The target is a DUF433 domain-containing protein from bacteria.

Target sequence: MSTTPETMTTYEHVQLDSKGVPVIVGTTMKVVELVMAQMAYGWSPEELHFQHPYLTLGQIHSALAYYWDHKEELDADIERRRQYAEDERRNAGLSPLAGKLHKQKFPS

Starting binder sequence: GPPPSPEAMEEIMYFLAAEGFPNWALIVQDASAILEVLDDIPEEELEEMIAEEYTDPDDAREFIRIVEEYQPNTPPRRRLLRILRRILRRL

Here is the predicted structure of the unmutated complex.
């Protein structure tokens, strides 16, 4: 018996990966990554296409449609990823290079 | 404080997209720090500072991948990629 409910969607260009994350078929691009770009910069689908020329407009529109149909779930995923990134930043500590560059910008 | 700048929003998206590679958190810190000072430090000096820290080709390749995939296609991004590619060619 396949586990297809967790790996298939009704959106032609969107599938779930092995962790249940919506991705654009044939790429490593997660739906939430496109959404974050749109939210952060206010990019239209045409601008998303300009920024990601390896994607088709069909793929972009399908991913955005998927997001709006699953908004509550994907917004929660975005927040988990933000929290994960913050925790990993804290655990990694300050990069030596980042520290050197900060001194160059704010000498005192 | 003031609302997030476009650079801060780029940083947030970059952090949310980064995953899976050892040292990705350090790479993301470095990308953010470099983009903040790109216009403030002579390019040759900046390239040398980066090259001192990125001596493993796998780290340099992953840095390029993260910037290519997750930073907006802007003049600062293109300048950073040129610097990183020069560094990789030297390794």
């Amino acid at each position: 018996m396949s586990t297809t409910p967790e790996t298939m969607t009704t959106y032609e260009h969107v599938q779930l990966d092995s962790k249940g994350v919506p991705v654009i078929v044939g790429t490593t691009m997660k739906v939430v990554e496109l959404v974050m770009a749109q939210m952060a910069y206010g990019w239209s689908p045409e601008e998303l296409h300009f920024q990601h020329p390896y994607l088709t407009l069909g793929q972009i529109h399908s991913a955005l449609a998927y997001y709006w149909d699953h908004k509550e779930e994907l917004d929660a995923d975005i927040e988990r990823r933000r929290q994960y990134a913050e925790d990993e930043r804290r655990n990694a500590g300050l990069s030596p290079l980042a520290g050197k560059l900060h001194k160059q910008k704010f000498p005192s | 404080g003031p609302p997030p700048s476009p650079e801060a929003m780029e940083e947030i998206m970059y952090f949310l997209a980064a995953e899976g590679f050892p040292n990705w958190a350090l790479i993301v810190q470095d990308a953010s720090a470099i983009l903040e000072v790109l216009d403030d430090i002579p390019e040759e000096e900046l390239e040398e500072m980066i090259a001192e820290e990125y001596t493993d080709p796998d780290d340099a390749r992953e840095f390029i991948r993260i910037v290519e995939e997750y930073q907006p296609n802007t003049p600062p991004r293109r300048r950073l990629l040129r610097i990183l590619r020069r560094i990789l060619r030297r390794l």

All structures and binding effects here are computed estimates that only experiments could confirm.

The likely effect of M13F, F15Y and P72I together is that binding gets neither stronger nor weaker, so the starting design remains the reference. Binder position 13 makes no lasting contact with either side chain. The ring at 15 trades a marginal contact with target A85 for one with R81, and isoleucine at 72 lies against target Y41 and W43 just as proline does.

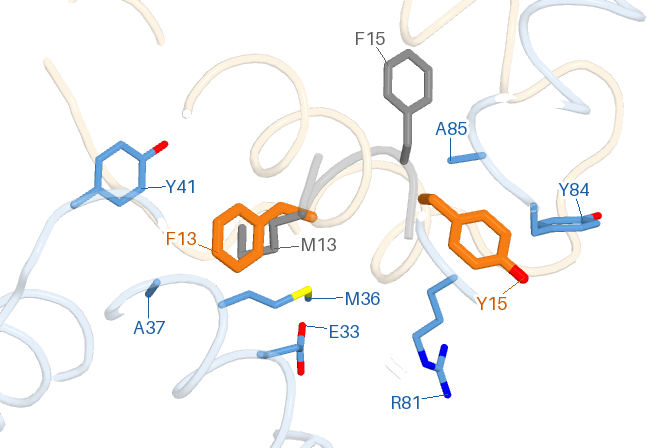
F15Y and M13F near target M36, Y41, R81 and A85, with the old binder overlaid on the new pose: old side chains gray, new ones orange, target residues blue. Each close-up shows one of several predicted models, with close polar atoms joined by dashes; the description keeps to bonds found in a majority of the models.

My guess from the model is that L26N leaves binding unchanged, and the reference stands. In the binder's second helix, leucine touches target A92 and S95, while asparagine keeps only S95. Binder F15 meanwhile gains target R82. The site appears not to require a hydrophobic side chain.

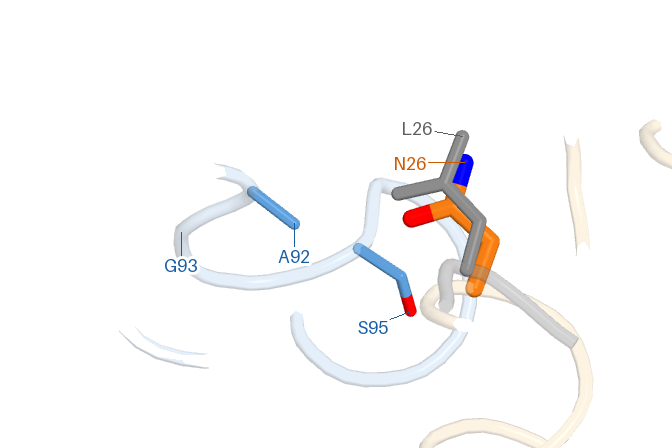
L26N beside target A92, G93 and S95.

In predicted binding, Y14Q makes the binder superior to the reference, and it is carried forward. The tyrosine, in the first helix, has no stable partner, whereas glutamine settles against target A85. A slimmer, flexible side chain may fit better here, enough to outweigh the contacts lost between binder L26 and target A92 and between binder A33 and target L101.

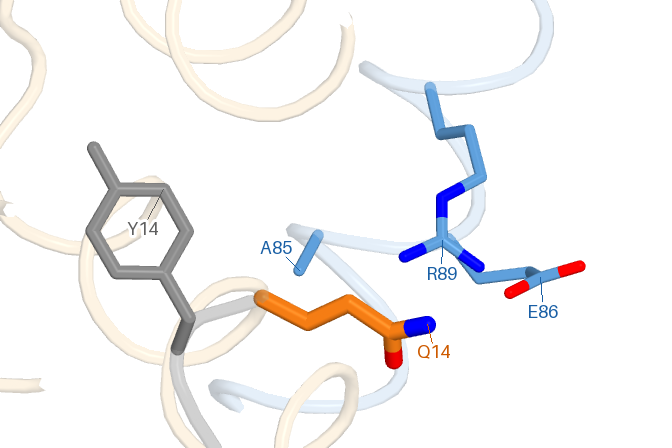
Y14Q near target A85, E86 and R89, with the old binder overlaid on the new pose.

The variant with S5T, I12V and Q71A has a much tighter predicted grip than before and becomes the reference. Binder loop position 5 stays out of contact, and alanine at 71 gives up a faint touch on target Q51. The smaller valine at 12 keeps target Y41 and exchanges M36 for A37.

Elsewhere, binder Q14 gains a hydrogen bond to target E86, binder F15 reaches target I78, and the backbone of binder G1 bonds to target E47, although binder V37 and Y70 lose contacts. The first helix may be seating better, but no single substitution can be credited.

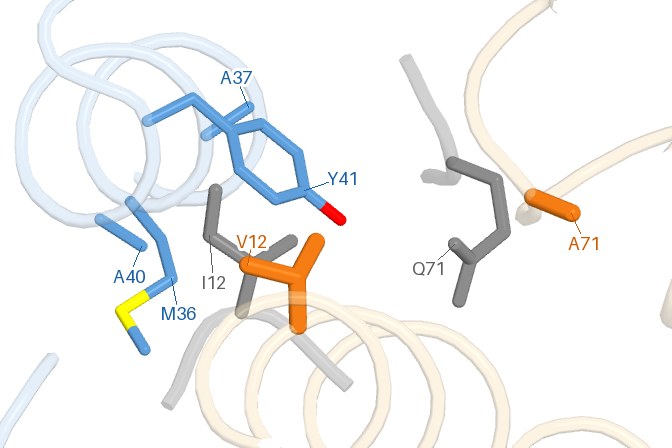
I12V and Q71A, with target M36, A37, A40 and Y41.

The likely effect of G1Y, Q29Y and N73H is that binding gets much weaker, so they are dropped. Binder Q29, in the second helix, hydrogen-bonds to the backbone of target G93 and S95; tyrosine merely rests against S95 and A98. Tyrosine at 1 loses the backbone bond to target E47, while histidine at 73 keeps its own to target Q51. The lost hydrogen bonds are plausible causes, though this variant cannot separate them.

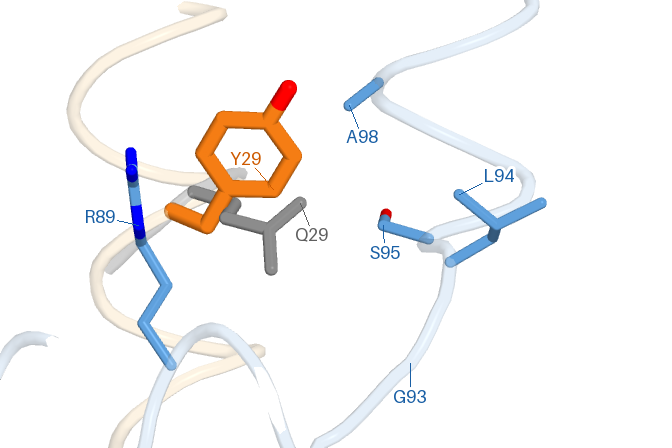
Q29Y among target R89, G93, L94, S95 and A98.

I expect that D40R weakens binding sharply, and it is discarded. The aspartate, in the binder's second helix, lies just within reach of target K105. With arginine the complex cannot be placed reliably, so there are no new contacts to interpret. Repulsion between the positive charges is a reasonable suspicion.

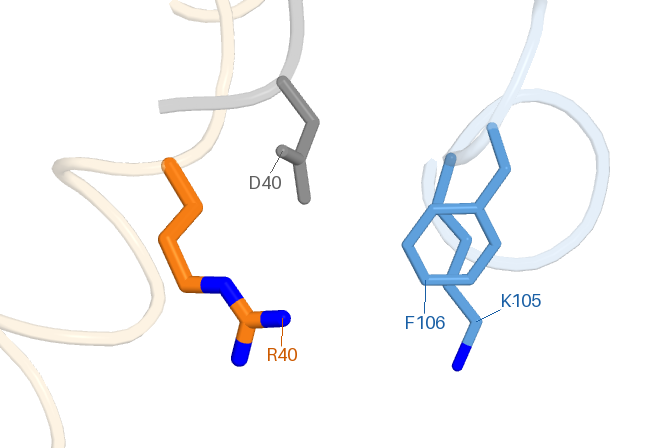
D40R near target K105 and F106, with the variant overlaid on the earlier design's pose.

For binding the target, E36H, V37P and E45A presumably make the binder far inferior to the reference, which stays. Binder V37 leans on target K105, while binder E36 and E45 graze target K105 and Q104 respectively. None of the replacements holds a contact, and the distant salt bridge from binder E11 to target R82 also disappears. Proline lacks the backbone NH that a helix needs, so it may distort the second helix, but its share of the loss is unknown.

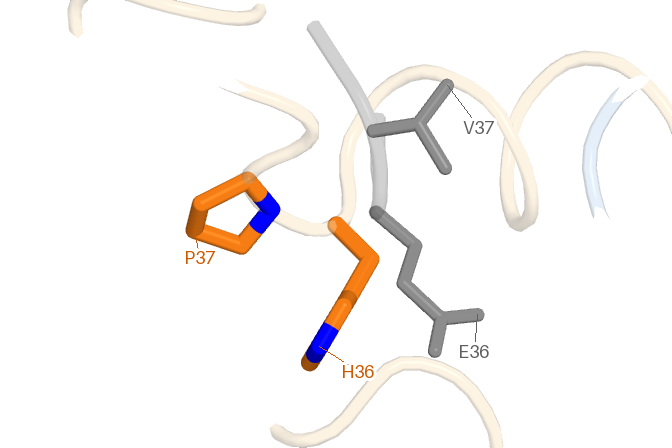
V37P and E36H, with the old binder overlaid on the new pose and no target residue close enough to draw.

The Q29L variant's modelled grip is far looser than before, and glutamine stays. Leucine cannot hydrogen-bond to the backbone of target G93 and S95, and it touches R89 instead. New contacts from binder I34 and V37 to target L101 do not compensate. Together with the earlier tyrosine, this suggests that the target's loop needs a well-placed polar partner.

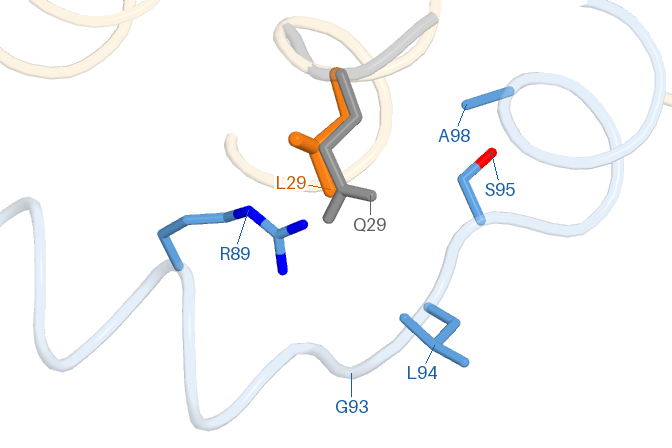
Q29L near target R89, G93, L94 and S95.

The likely effect of Q14Y, which restores the original residue, is that binding gets weaker, so the reference is kept. Glutamine touches target A85 and hydrogen-bonds to E86; tyrosine does neither and lies against R89. The preference for glutamine thus holds in both directions, probably because its amide suits this spot better than a bulky ring.

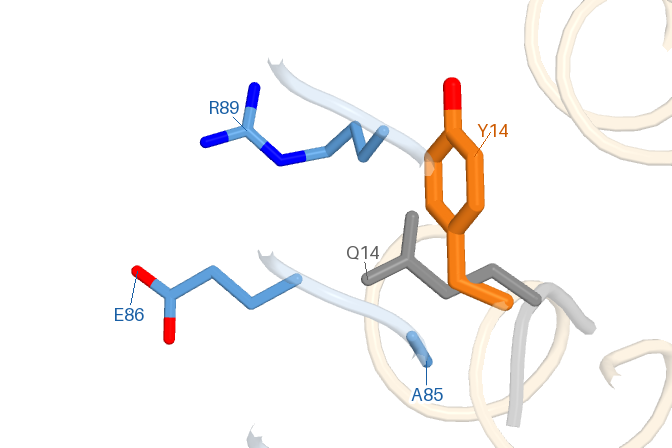
Q14Y beside target A85, E86 and R89.

My prediction is that L16N strengthens binding, and this variant becomes the reference. Both side chains sit in the first helix against target E33, and binder V12 loses its contact with target A37. An amide may be a better neighbor for a carboxylate than leucine is, but no new hydrogen bond appears, so the contacts do not account for the gain.

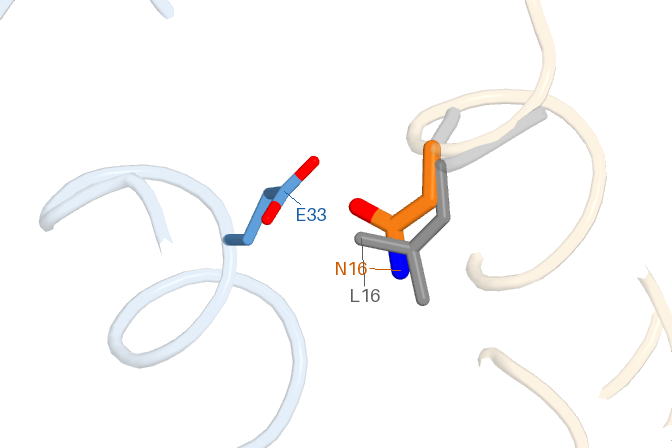
L16N next to target E33.

In computed binding, E19D leaves the binder on par with the reference and is not adopted. This binder loop residue keeps its salt bridge to target R81, although the shorter aspartate no longer reaches Y84. Charge seems to matter more than length here.

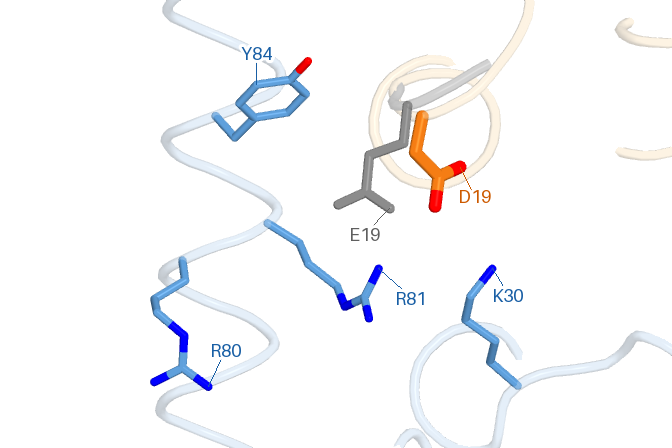
E19D with target K30, R80, R81 and Y84.

The F15G variant's predicted grip is much looser than before, so it is set aside. The phenylalanine, in the binder's first helix, nestles among target V32, M36, I78, R81 and R82. Glycine only skims M36, R81 and A85, and binder E11 loses target M36 too. Removing the ring probably leaves a largely hydrophobic pocket empty, and glycine may also loosen the helix.

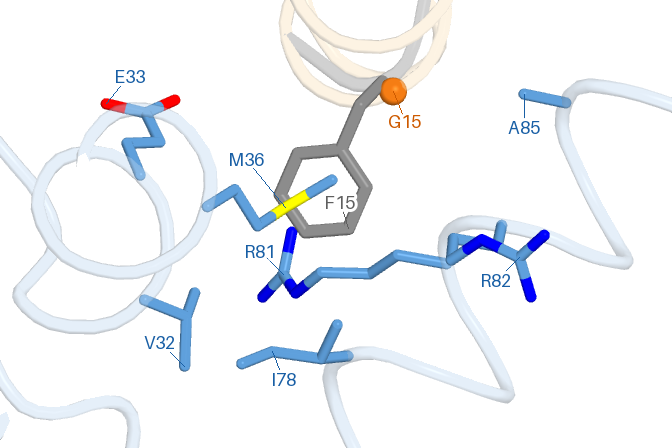
F15G amid target V32, M36, I78, R81 and R82.

The likely effect of A8Q, N16P and L26N is that binding gets far weaker, and none is retained. Glutamine at binder position 8 keeps target A40 and Y41 and adds a hydrogen bond to the A40 backbone. Asparagine at 26 still touches target S95. Proline at 16 loses target E33, while nearby binder Q14 and F15 lose target E86 and R82 respectively. Since L26N alone was neutral earlier, a proline disturbing the first helix is the leading suspect, though A8Q is not cleared.

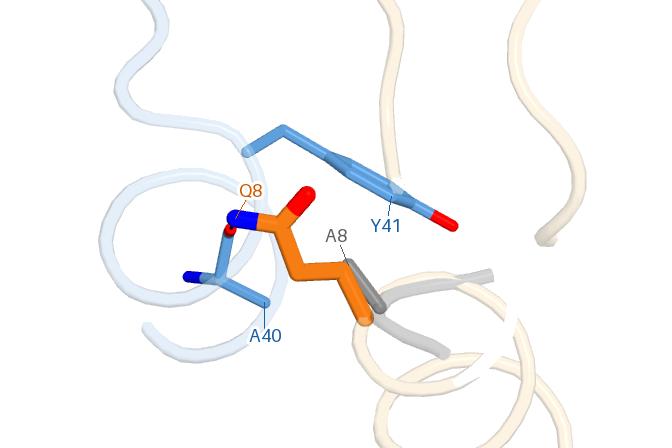
A8Q against target A40 and Y41.

My guess from the model is that L26M leaves binding unchanged, so leucine stays. Methionine extends the contact from target S95 to A92 and L94 as well. As with asparagine, changing how much of the target this position covers seems to matter little.

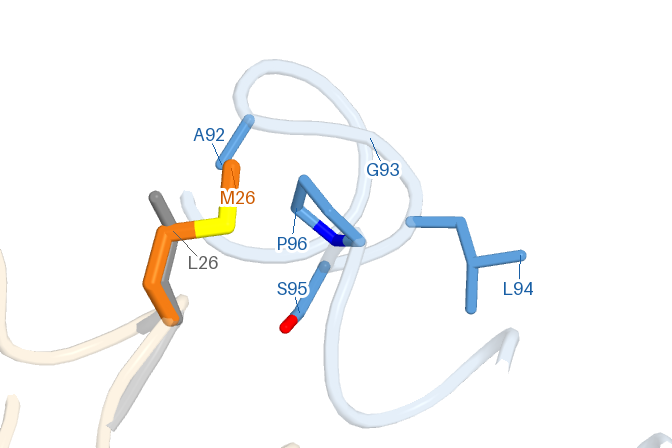
L26M along target A92, G93, L94, S95 and P96.

In predicted binding, N16T makes the binder far inferior to the reference, and asparagine is kept. Threonine still touches target E33, so the contacts do not explain the drop. Polarity alone is evidently insufficient; perhaps branching next to the backbone fits poorly at this point in the helix.

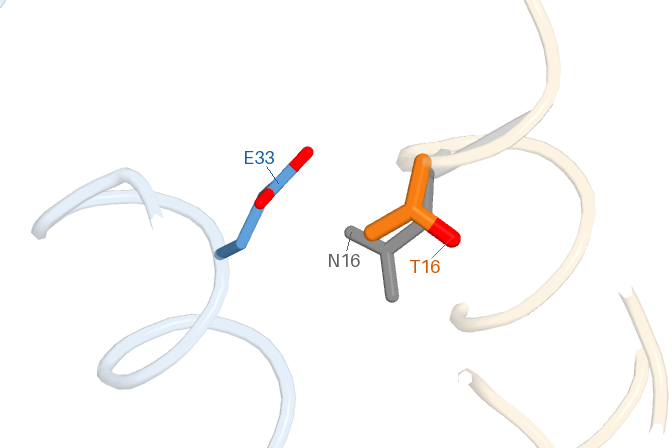
N16T next to target E33.

The variant with M9A, E53T and Y70F has an expected grip no tighter or looser than before, and the reference holds. Alanine at binder position 9 retains only a trace of methionine's contact with target Y41. Threonine at 53, in the third helix, keeps target L97, and phenylalanine at 70 loses a glancing contact with target E33. These look like tolerant positions, unless their effects cancel.

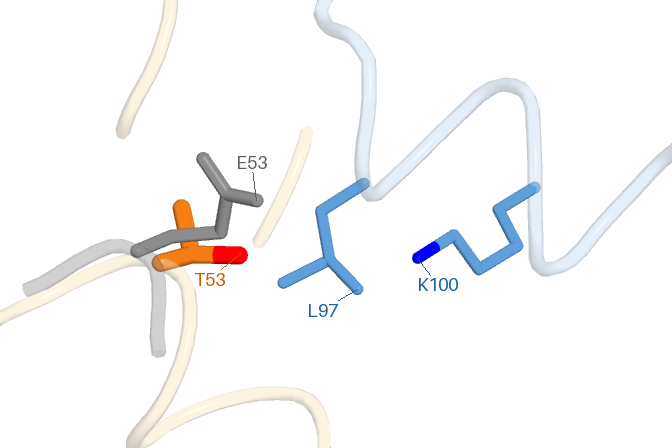
E53T near target L97 and K100.

The best design overall carries S5T, I12V, Y14Q, L16N and Q71A. It has a confidently modelled interface and is predicted to bind far better than the start.

Final binder sequence: GPPPTPEAMEEVMQFNAAEGFPNWALIVQDASAILEVLDDIPEEELEEMIAEEYTDPDDAREFIRIVEEYAPNTPPRRRLLRILRRILRRL

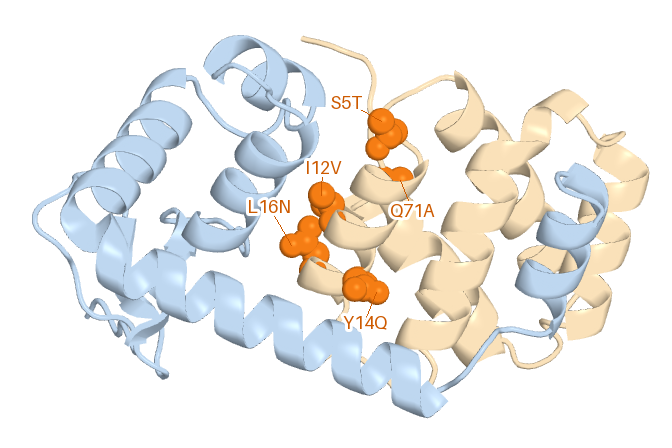
The whole final complex, with the target pale blue, the binder pale orange and side chains that differ from the start as orange spheres.

The predictions favor a binder that holds this target mainly through its first two helices. In the first, they favor a large hydrophobic ring at 15 for the pocket formed by target V32, M36, I78, R81 and R82, glutamine at 14 for target A85 and E86, and asparagine at 16 beside target E33. Valine at 12, against target Y41, belongs to a favorable combination but is untested alone. In the following loop, either acid at 19 pairs with target R81.

In the second helix, the predictions favor glutamine at 29 to bond with the backbone of target G93 and S95. Binder A33, I34 and V37, with M49 from the third helix, supply nonpolar contacts along target L97 to K105. Binder position 26 is permissive, and 9, 13, 53, 70 and 72 appear so within combined substitutions. The computed results argue against glycine at 15, tyrosine at 14, threonine at 16, leucine at 29, arginine at 40 near target K105 and, less directly, proline in either helix.